# Mutating a minibinder against a Katanobacteria Nudix hydrolase

The target is a Nudix hydrolase domain-containing protein from Katanobacteria. The site is mostly loops, flanked by helices and strands.

Target sequence: MGLEESAGEKAMPDYYVVLPFVVVLVWNHEGDVLIGRHQKLERKPYPGFWDLPGGKMKPREKPEECARREILEELDVRLVKINLFDVYHHSEDLFGVRLPKNRIPSLGLCYTGDIIGVPMEAEQLDVHFATESELLGLIATMTPWTYHFLKKHFGW

Starting binder: MTEEEREKEELKKKIRAQIKQLEEPAKEAKKSGNKLAYAELERPILILEALLESVDDDDFDLY

The binder has 63 residues, forming two helices and an acidic tail. All structures and binding effects here are computed predictions, not measurements. Mutated residues always belong to the binder, and their contact partners to the target.

## L11W/A50Q

Binder L11 rests on target P100, and A50 on P45 and P47. The mutant scores level with the starting design, which stays. W11 adds target V97 and a hydrogen bond to the R98 backbone, while Q50 trades P45 for F49. The tail loses a backbone hydrogen bond, so gains and losses may cancel.

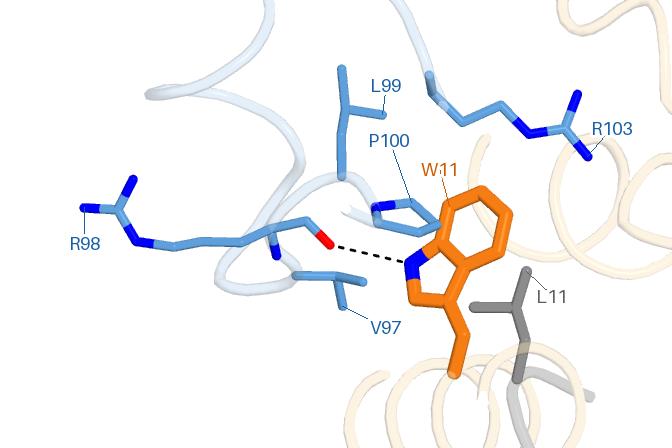
L11W near target V97, R98 and P100, with the old side chain gray, the new one orange and target residues blue. Throughout, dashed lines are the polar contacts of just the one model drawn; the discussion ignores those that don't recur across predictions.

## E40D/R43M/A50N

E40 hydrogen-bonds to target Y147, R43 lies against F95, A140 and Y147, and A50 meets P45 and P47. The calculation favors this mutant, making it the best design so far. D40 loses its hydrogen bond, M43 adds target P144, and N50 hydrogen-bonds to the P45 backbone. Methionine plausibly suits this greasy patch better than charged arginine, though the mutations aren't tested separately.

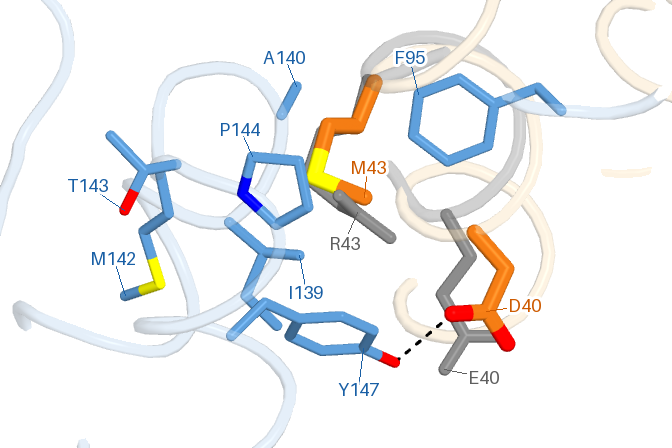
R43M and E40D beside target F95, A140, P144 and Y147.

## L36F/D40Y/D58N

L36 touches target W156, D40 touches Y147, and D58's backbone bonds to R103. This combination scores below the best design so far. F36 shifts to target L136 and I139, while Y40 and N58 keep their predecessors' partners. Binder M43 loses F95, suggesting that the added rings displace the helix.

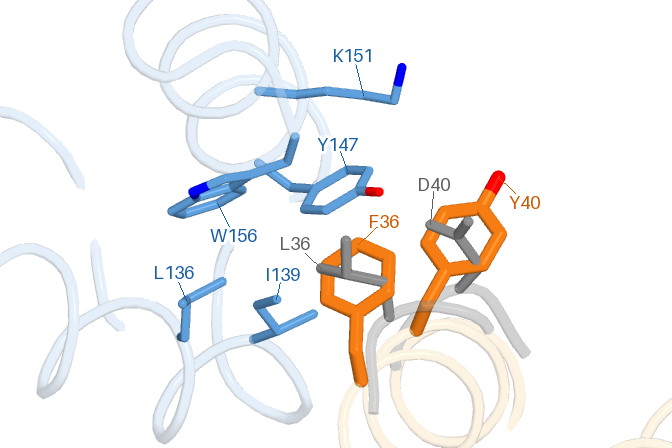
L36F and D40Y near target L136, I139, Y147 and W156.

## D40E/I47M/D59Y

D40 leans on target Y147, I47 sits among P45, Y46, F49, F95 and P144, and D59 grazes R103. The mutant is disfavored. E40 regains the hydrogen bond, M47 keeps all those neighbors, and Y59 makes only glancing contacts, so the interface offers no clear explanation.

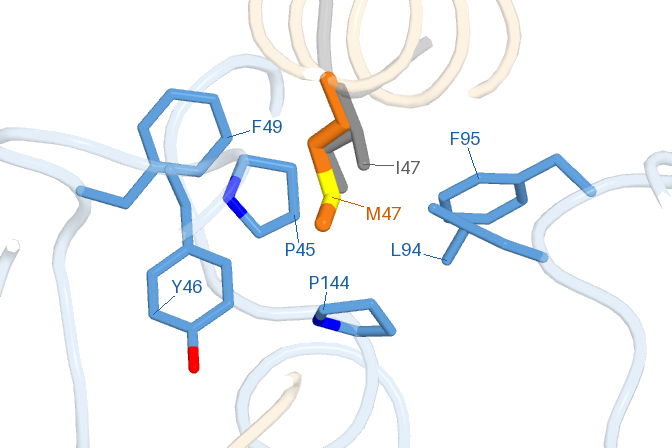
I47M among target P45, Y46, F49, F95 and P144.

## Q18V/P44V/L48V

Q18 hydrogen-bonds to the target F95 backbone and touches V97, P44 contacts F95, and L48 contacts both. The mutant scores far below the best design so far, and its binding mode can't be reliably predicted. Valine cannot make glutamine's side-chain hydrogen bond and is shorter than leucine, so the hold on this loop probably suffers.

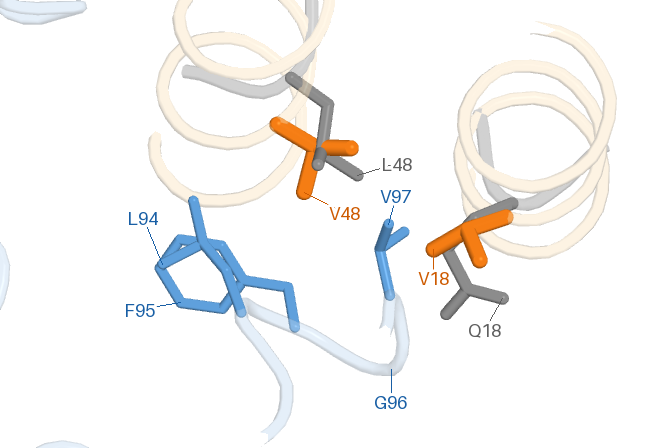
Q18V and L48V near target F95 and V97, with the mutant laid onto the earlier design's pose.

## I15L/L51I/Y63D

I15 contacts target V97, L51 skims P45, L94 and L99, and Y63 nestles among F21, G55, K56 and W145. The calculation disfavors the set. L15 keeps V97 and I51 meets P45 and L99, but D63 moves to L19, R43 and I104. Binder D61 loses its salt bridge to target K56, so removing the ring may unsettle the tail.

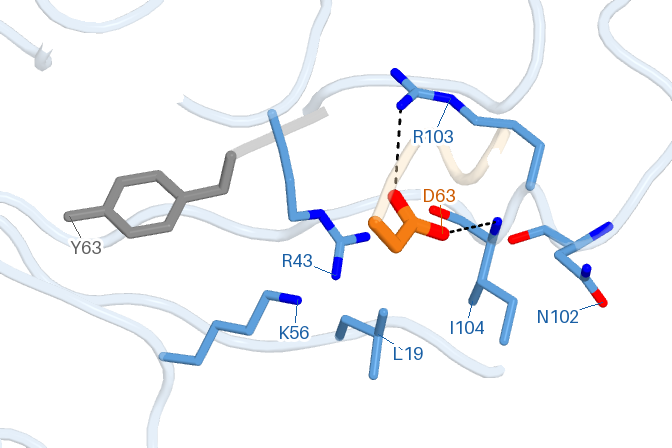
Y63D near target L19, R43 and I104, with the old binder laid onto the new pose.

## A39M/E42N/F60K

A39 touches target I139, E42 touches A140, and F60 lies against R103. The result scores below the best design so far. M39 reaches Y147, N42 has no stable partner, and K60 makes a backbone bond to R103. Binder M43 loses F95 and A140, perhaps because bulk at 39 pushes it away.

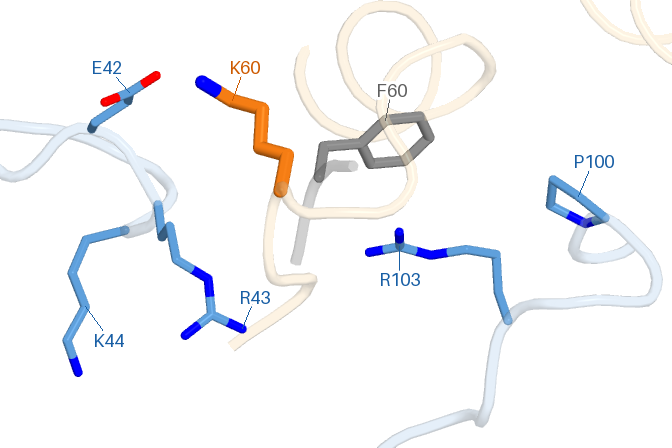
F60K near target R43, K44 and R103.

## D40E/I47V/F60I

D40 contacts target Y147, I47 occupies the pocket around Y46, F49 and F95, and F60 meets R103. This mutant scores above the best design so far and replaces it. E40 again hydrogen-bonds to Y147, V47 swaps P144 for L94, and I60 only brushes K44 and P45. Since D40E also appeared in a disfavored mutant, its companions matter, and valine may fit the pocket more comfortably.

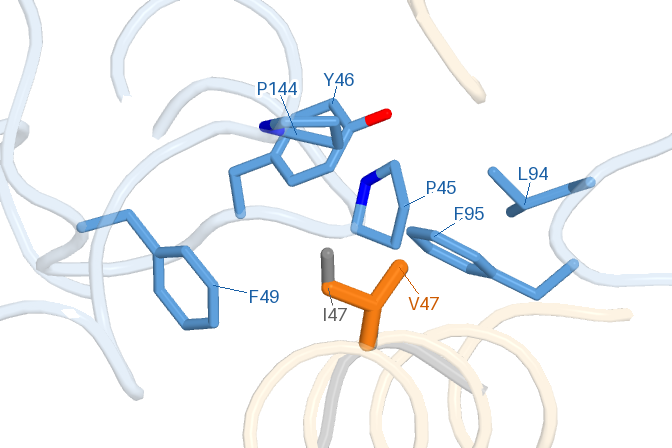
I47V among target P45, Y46, F49, L94 and F95.

## A39I/I60Q

A39 faces target I139, and I60 lightly touches K44 and P45. The pair is disfavored. I39 adds A140, while Q60 meets R103 and hydrogen-bonds to the N102 backbone. These gains don't explain the drop, though crowding at 39 is possible.

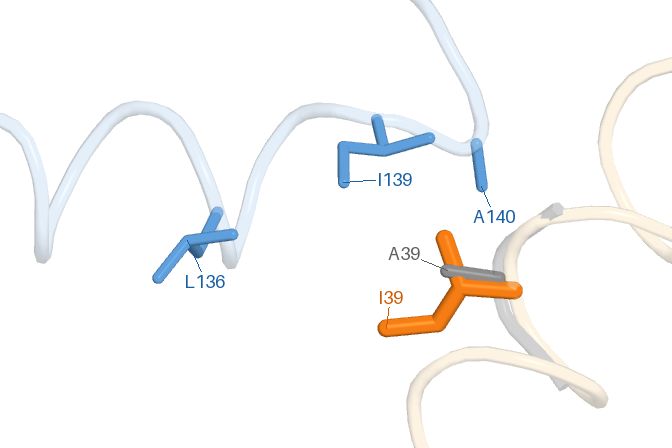
A39I beside target L136, I139 and A140.

## L11F/M43A/Y63I

L11 contacts target P100, M43 spans F95, A140, P144 and Y147, and Y63 now only makes a backbone bond to S106. The mutant scores below the best design so far. F11 adds V97 and L99, and I63 settles among L19, F21 and W145, but A43 retains only A140. The gap left at 43 plausibly outweighs those gains.

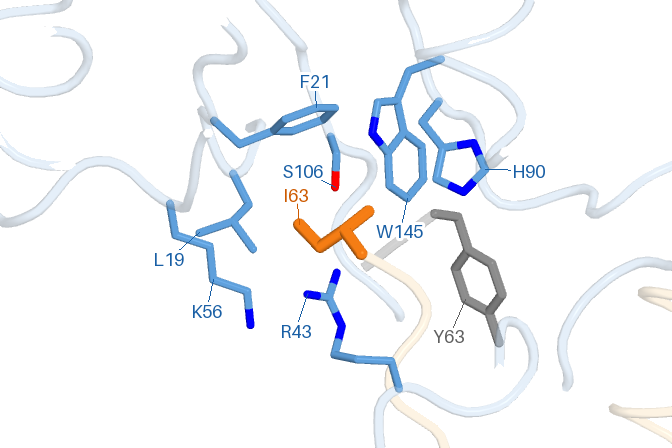
Y63I among target L19, F21, K56, H90 and W145.

## L36I/S54D/Y63S

L36 grazes target L136 and I139, S54 touches K44, and Y63's backbone bonds to S106. The calculation disfavors these changes. I36 packs more firmly, but D54 only skims R43 and K44, and S63 has no lasting contact. A looser tail may contribute, as may binder M43 losing Y147 and L48 losing F95.

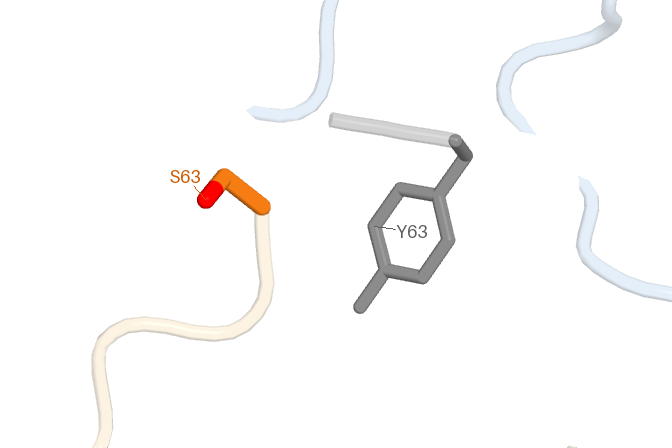
Y63S, with the old binder laid onto the new pose and no target residue close enough to draw.

## S54K/Y63W

S54 rests on target K44, and Y63 bonds to S106. This pair scores below the best design so far. K54 hydrogen-bonds to the target E42 backbone, and W63 contacts F21, R103 and S106 without the backbone bond. Lysine may be unwelcome near target R43 and K44.

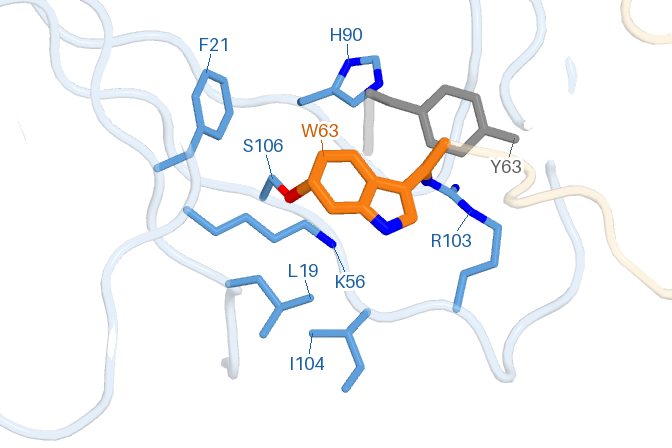
Y63W near target F21, R103 and S106.

## M43L/S54F/Y63Q

M43 covers target F95, A140, P144 and Y147, S54 meets K44, and Y63 bonds to S106. The mutant is disfavored. L43 trades P144 for I139, F54 hardly reaches K44, and Q63 bonds to the I104 backbone. Binder L48 loses F95, so branched leucine may seat the helix differently.

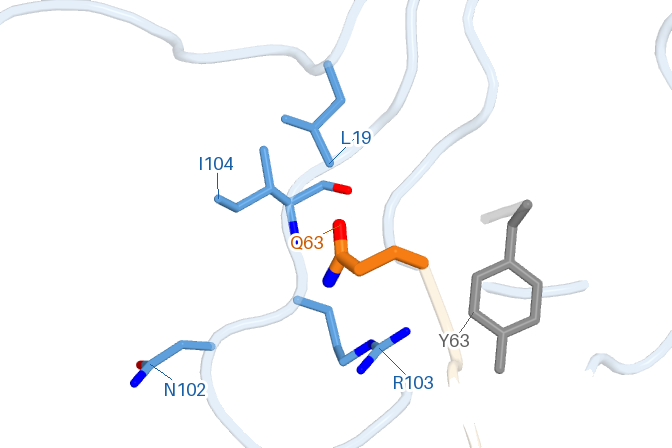
Y63Q near target L19, R103 and I104, with the old binder laid onto the new pose.

## K14A/P44Q

K14 is at the edge of target V97, and P44 touches F95. The calculation favors the pair, which becomes the best design so far. Both replacements keep the same partners, while binder Q18 gains G96, L36 gains W156, and L46 moves from A140 to F49. Removing a mid-helix proline probably relaxes the second helix, although K14A could contribute.

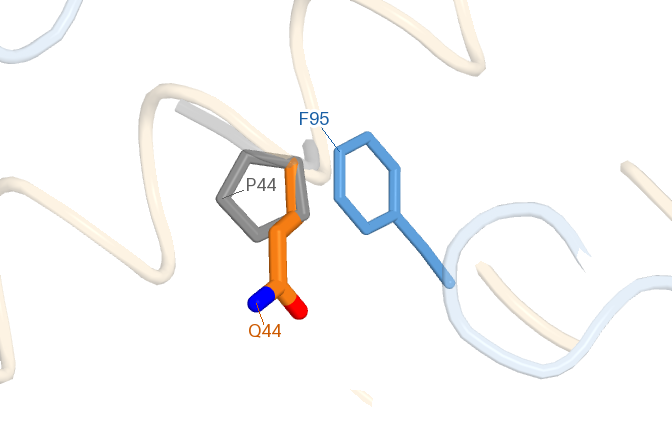
P44Q beside target F95.

## L48Y/Y63I

L48 contacts target F95 and V97, and Y63 is back among F21, K56 and W145. This mutant scores far below the best design so far. I63 keeps those neighbors, but Y48 leaves V97 for L94, bonding to its backbone. Binder I15, Q18 and M43 all lose contacts with the same loop, suggesting that tyrosine pries it away.

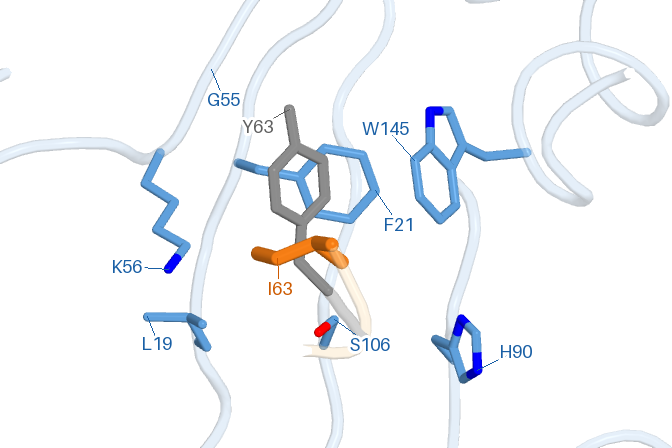
Y63I among target L19, F21, K56 and W145.

## L11Q/A39L/L46K

L11 sits on target P100, A39 on I139, and L46 on F49. The combination is disfavored. Q11 adds a hydrogen bond to the R98 backbone, L39 keeps I139, and K46 moves to T141. Losing hydrophobic cover on F49 may hurt, as may losing binder D57's salt bridge to target K44.

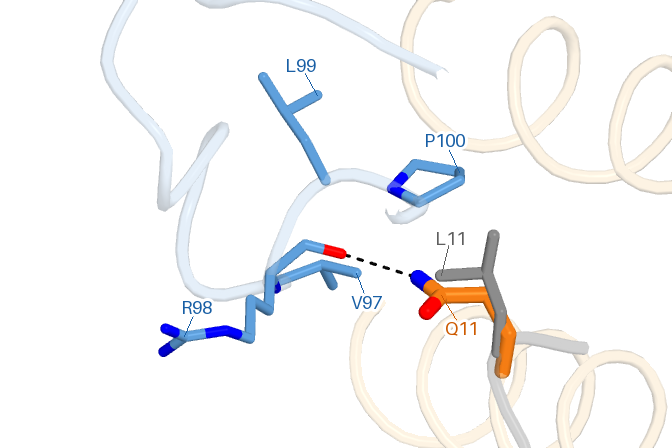
L11Q near target R98 and P100.

## A39L/N50F/D57E

A39 touches target I139, N50 hydrogen-bonds to the P45 backbone, and D57 pairs with K44. The mutant scores below the best design so far. L39 keeps I139, F50 adds Y46 but loses the hydrogen bond, and E57 switches to R43. Binder S54 and D61 both let go of target K44, which may account for the decline.

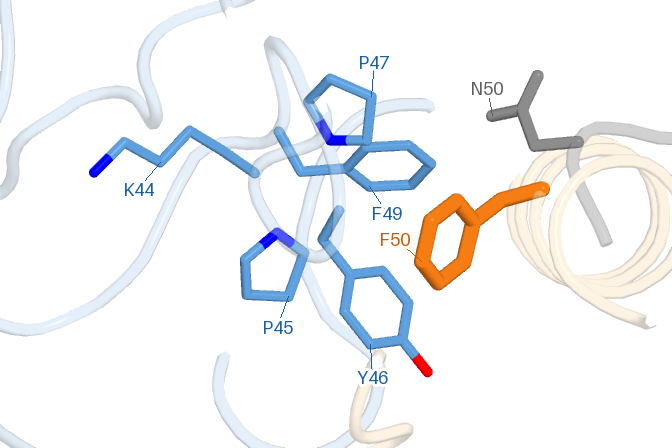
N50F beside target P45, Y46 and P47.

## The final design

The best design overall carries K14A/R43M/P44Q/I47V/A50N/F60I, with position 40 back at glutamate. It scores far above the start and has a confidently predicted interface.

Final binder: MTEEEREKEELKKAIRAQIKQLEEPAKEAKKSGNKLAYAELEMQILVLENLLESVDDDDIDLY

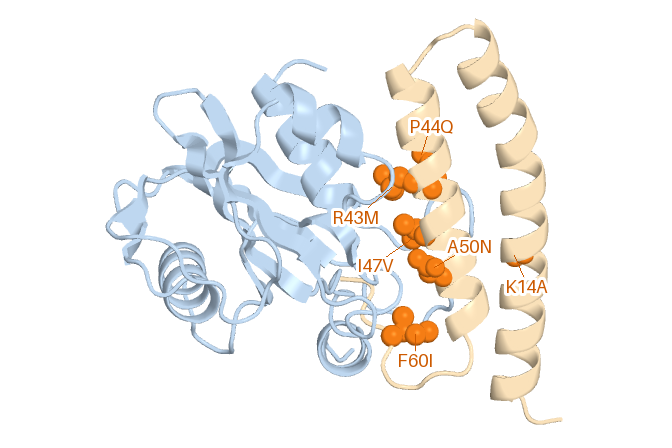
The final complex, with the target pale blue, the binder pale orange and side chains that differ from the start as orange spheres.

## What this target wants

Every mutant combines mutations, so individual preferences are inferences. The predictions favor a hydrophobic center on the binder's second helix: methionine at 43 over target F95, A140, P144 and Y147, compact valine at 47 against Y46, F49 and F95, and leucines at 46 and 48. Binder L11, I15 and Q18 help hold the target's F95 to P100 loop.

Around that center, they favor hydrogen bonds from binder Q18 and N50 to target backbone and from E40 to Y147, plus glutamine over proline at 44. In the tail, aspartates at 57, 59 and 61 complement target R43, K44 and K56, while Y63 can reach F21 and W145.

The calculation disfavors every mutant that enlarges binder A39 or replaces S54 or Y63, and the two steepest drops both involve replacing L48. Avoid adding bulk just to gain contacts, especially where it could disturb the packing around target F95 and V97.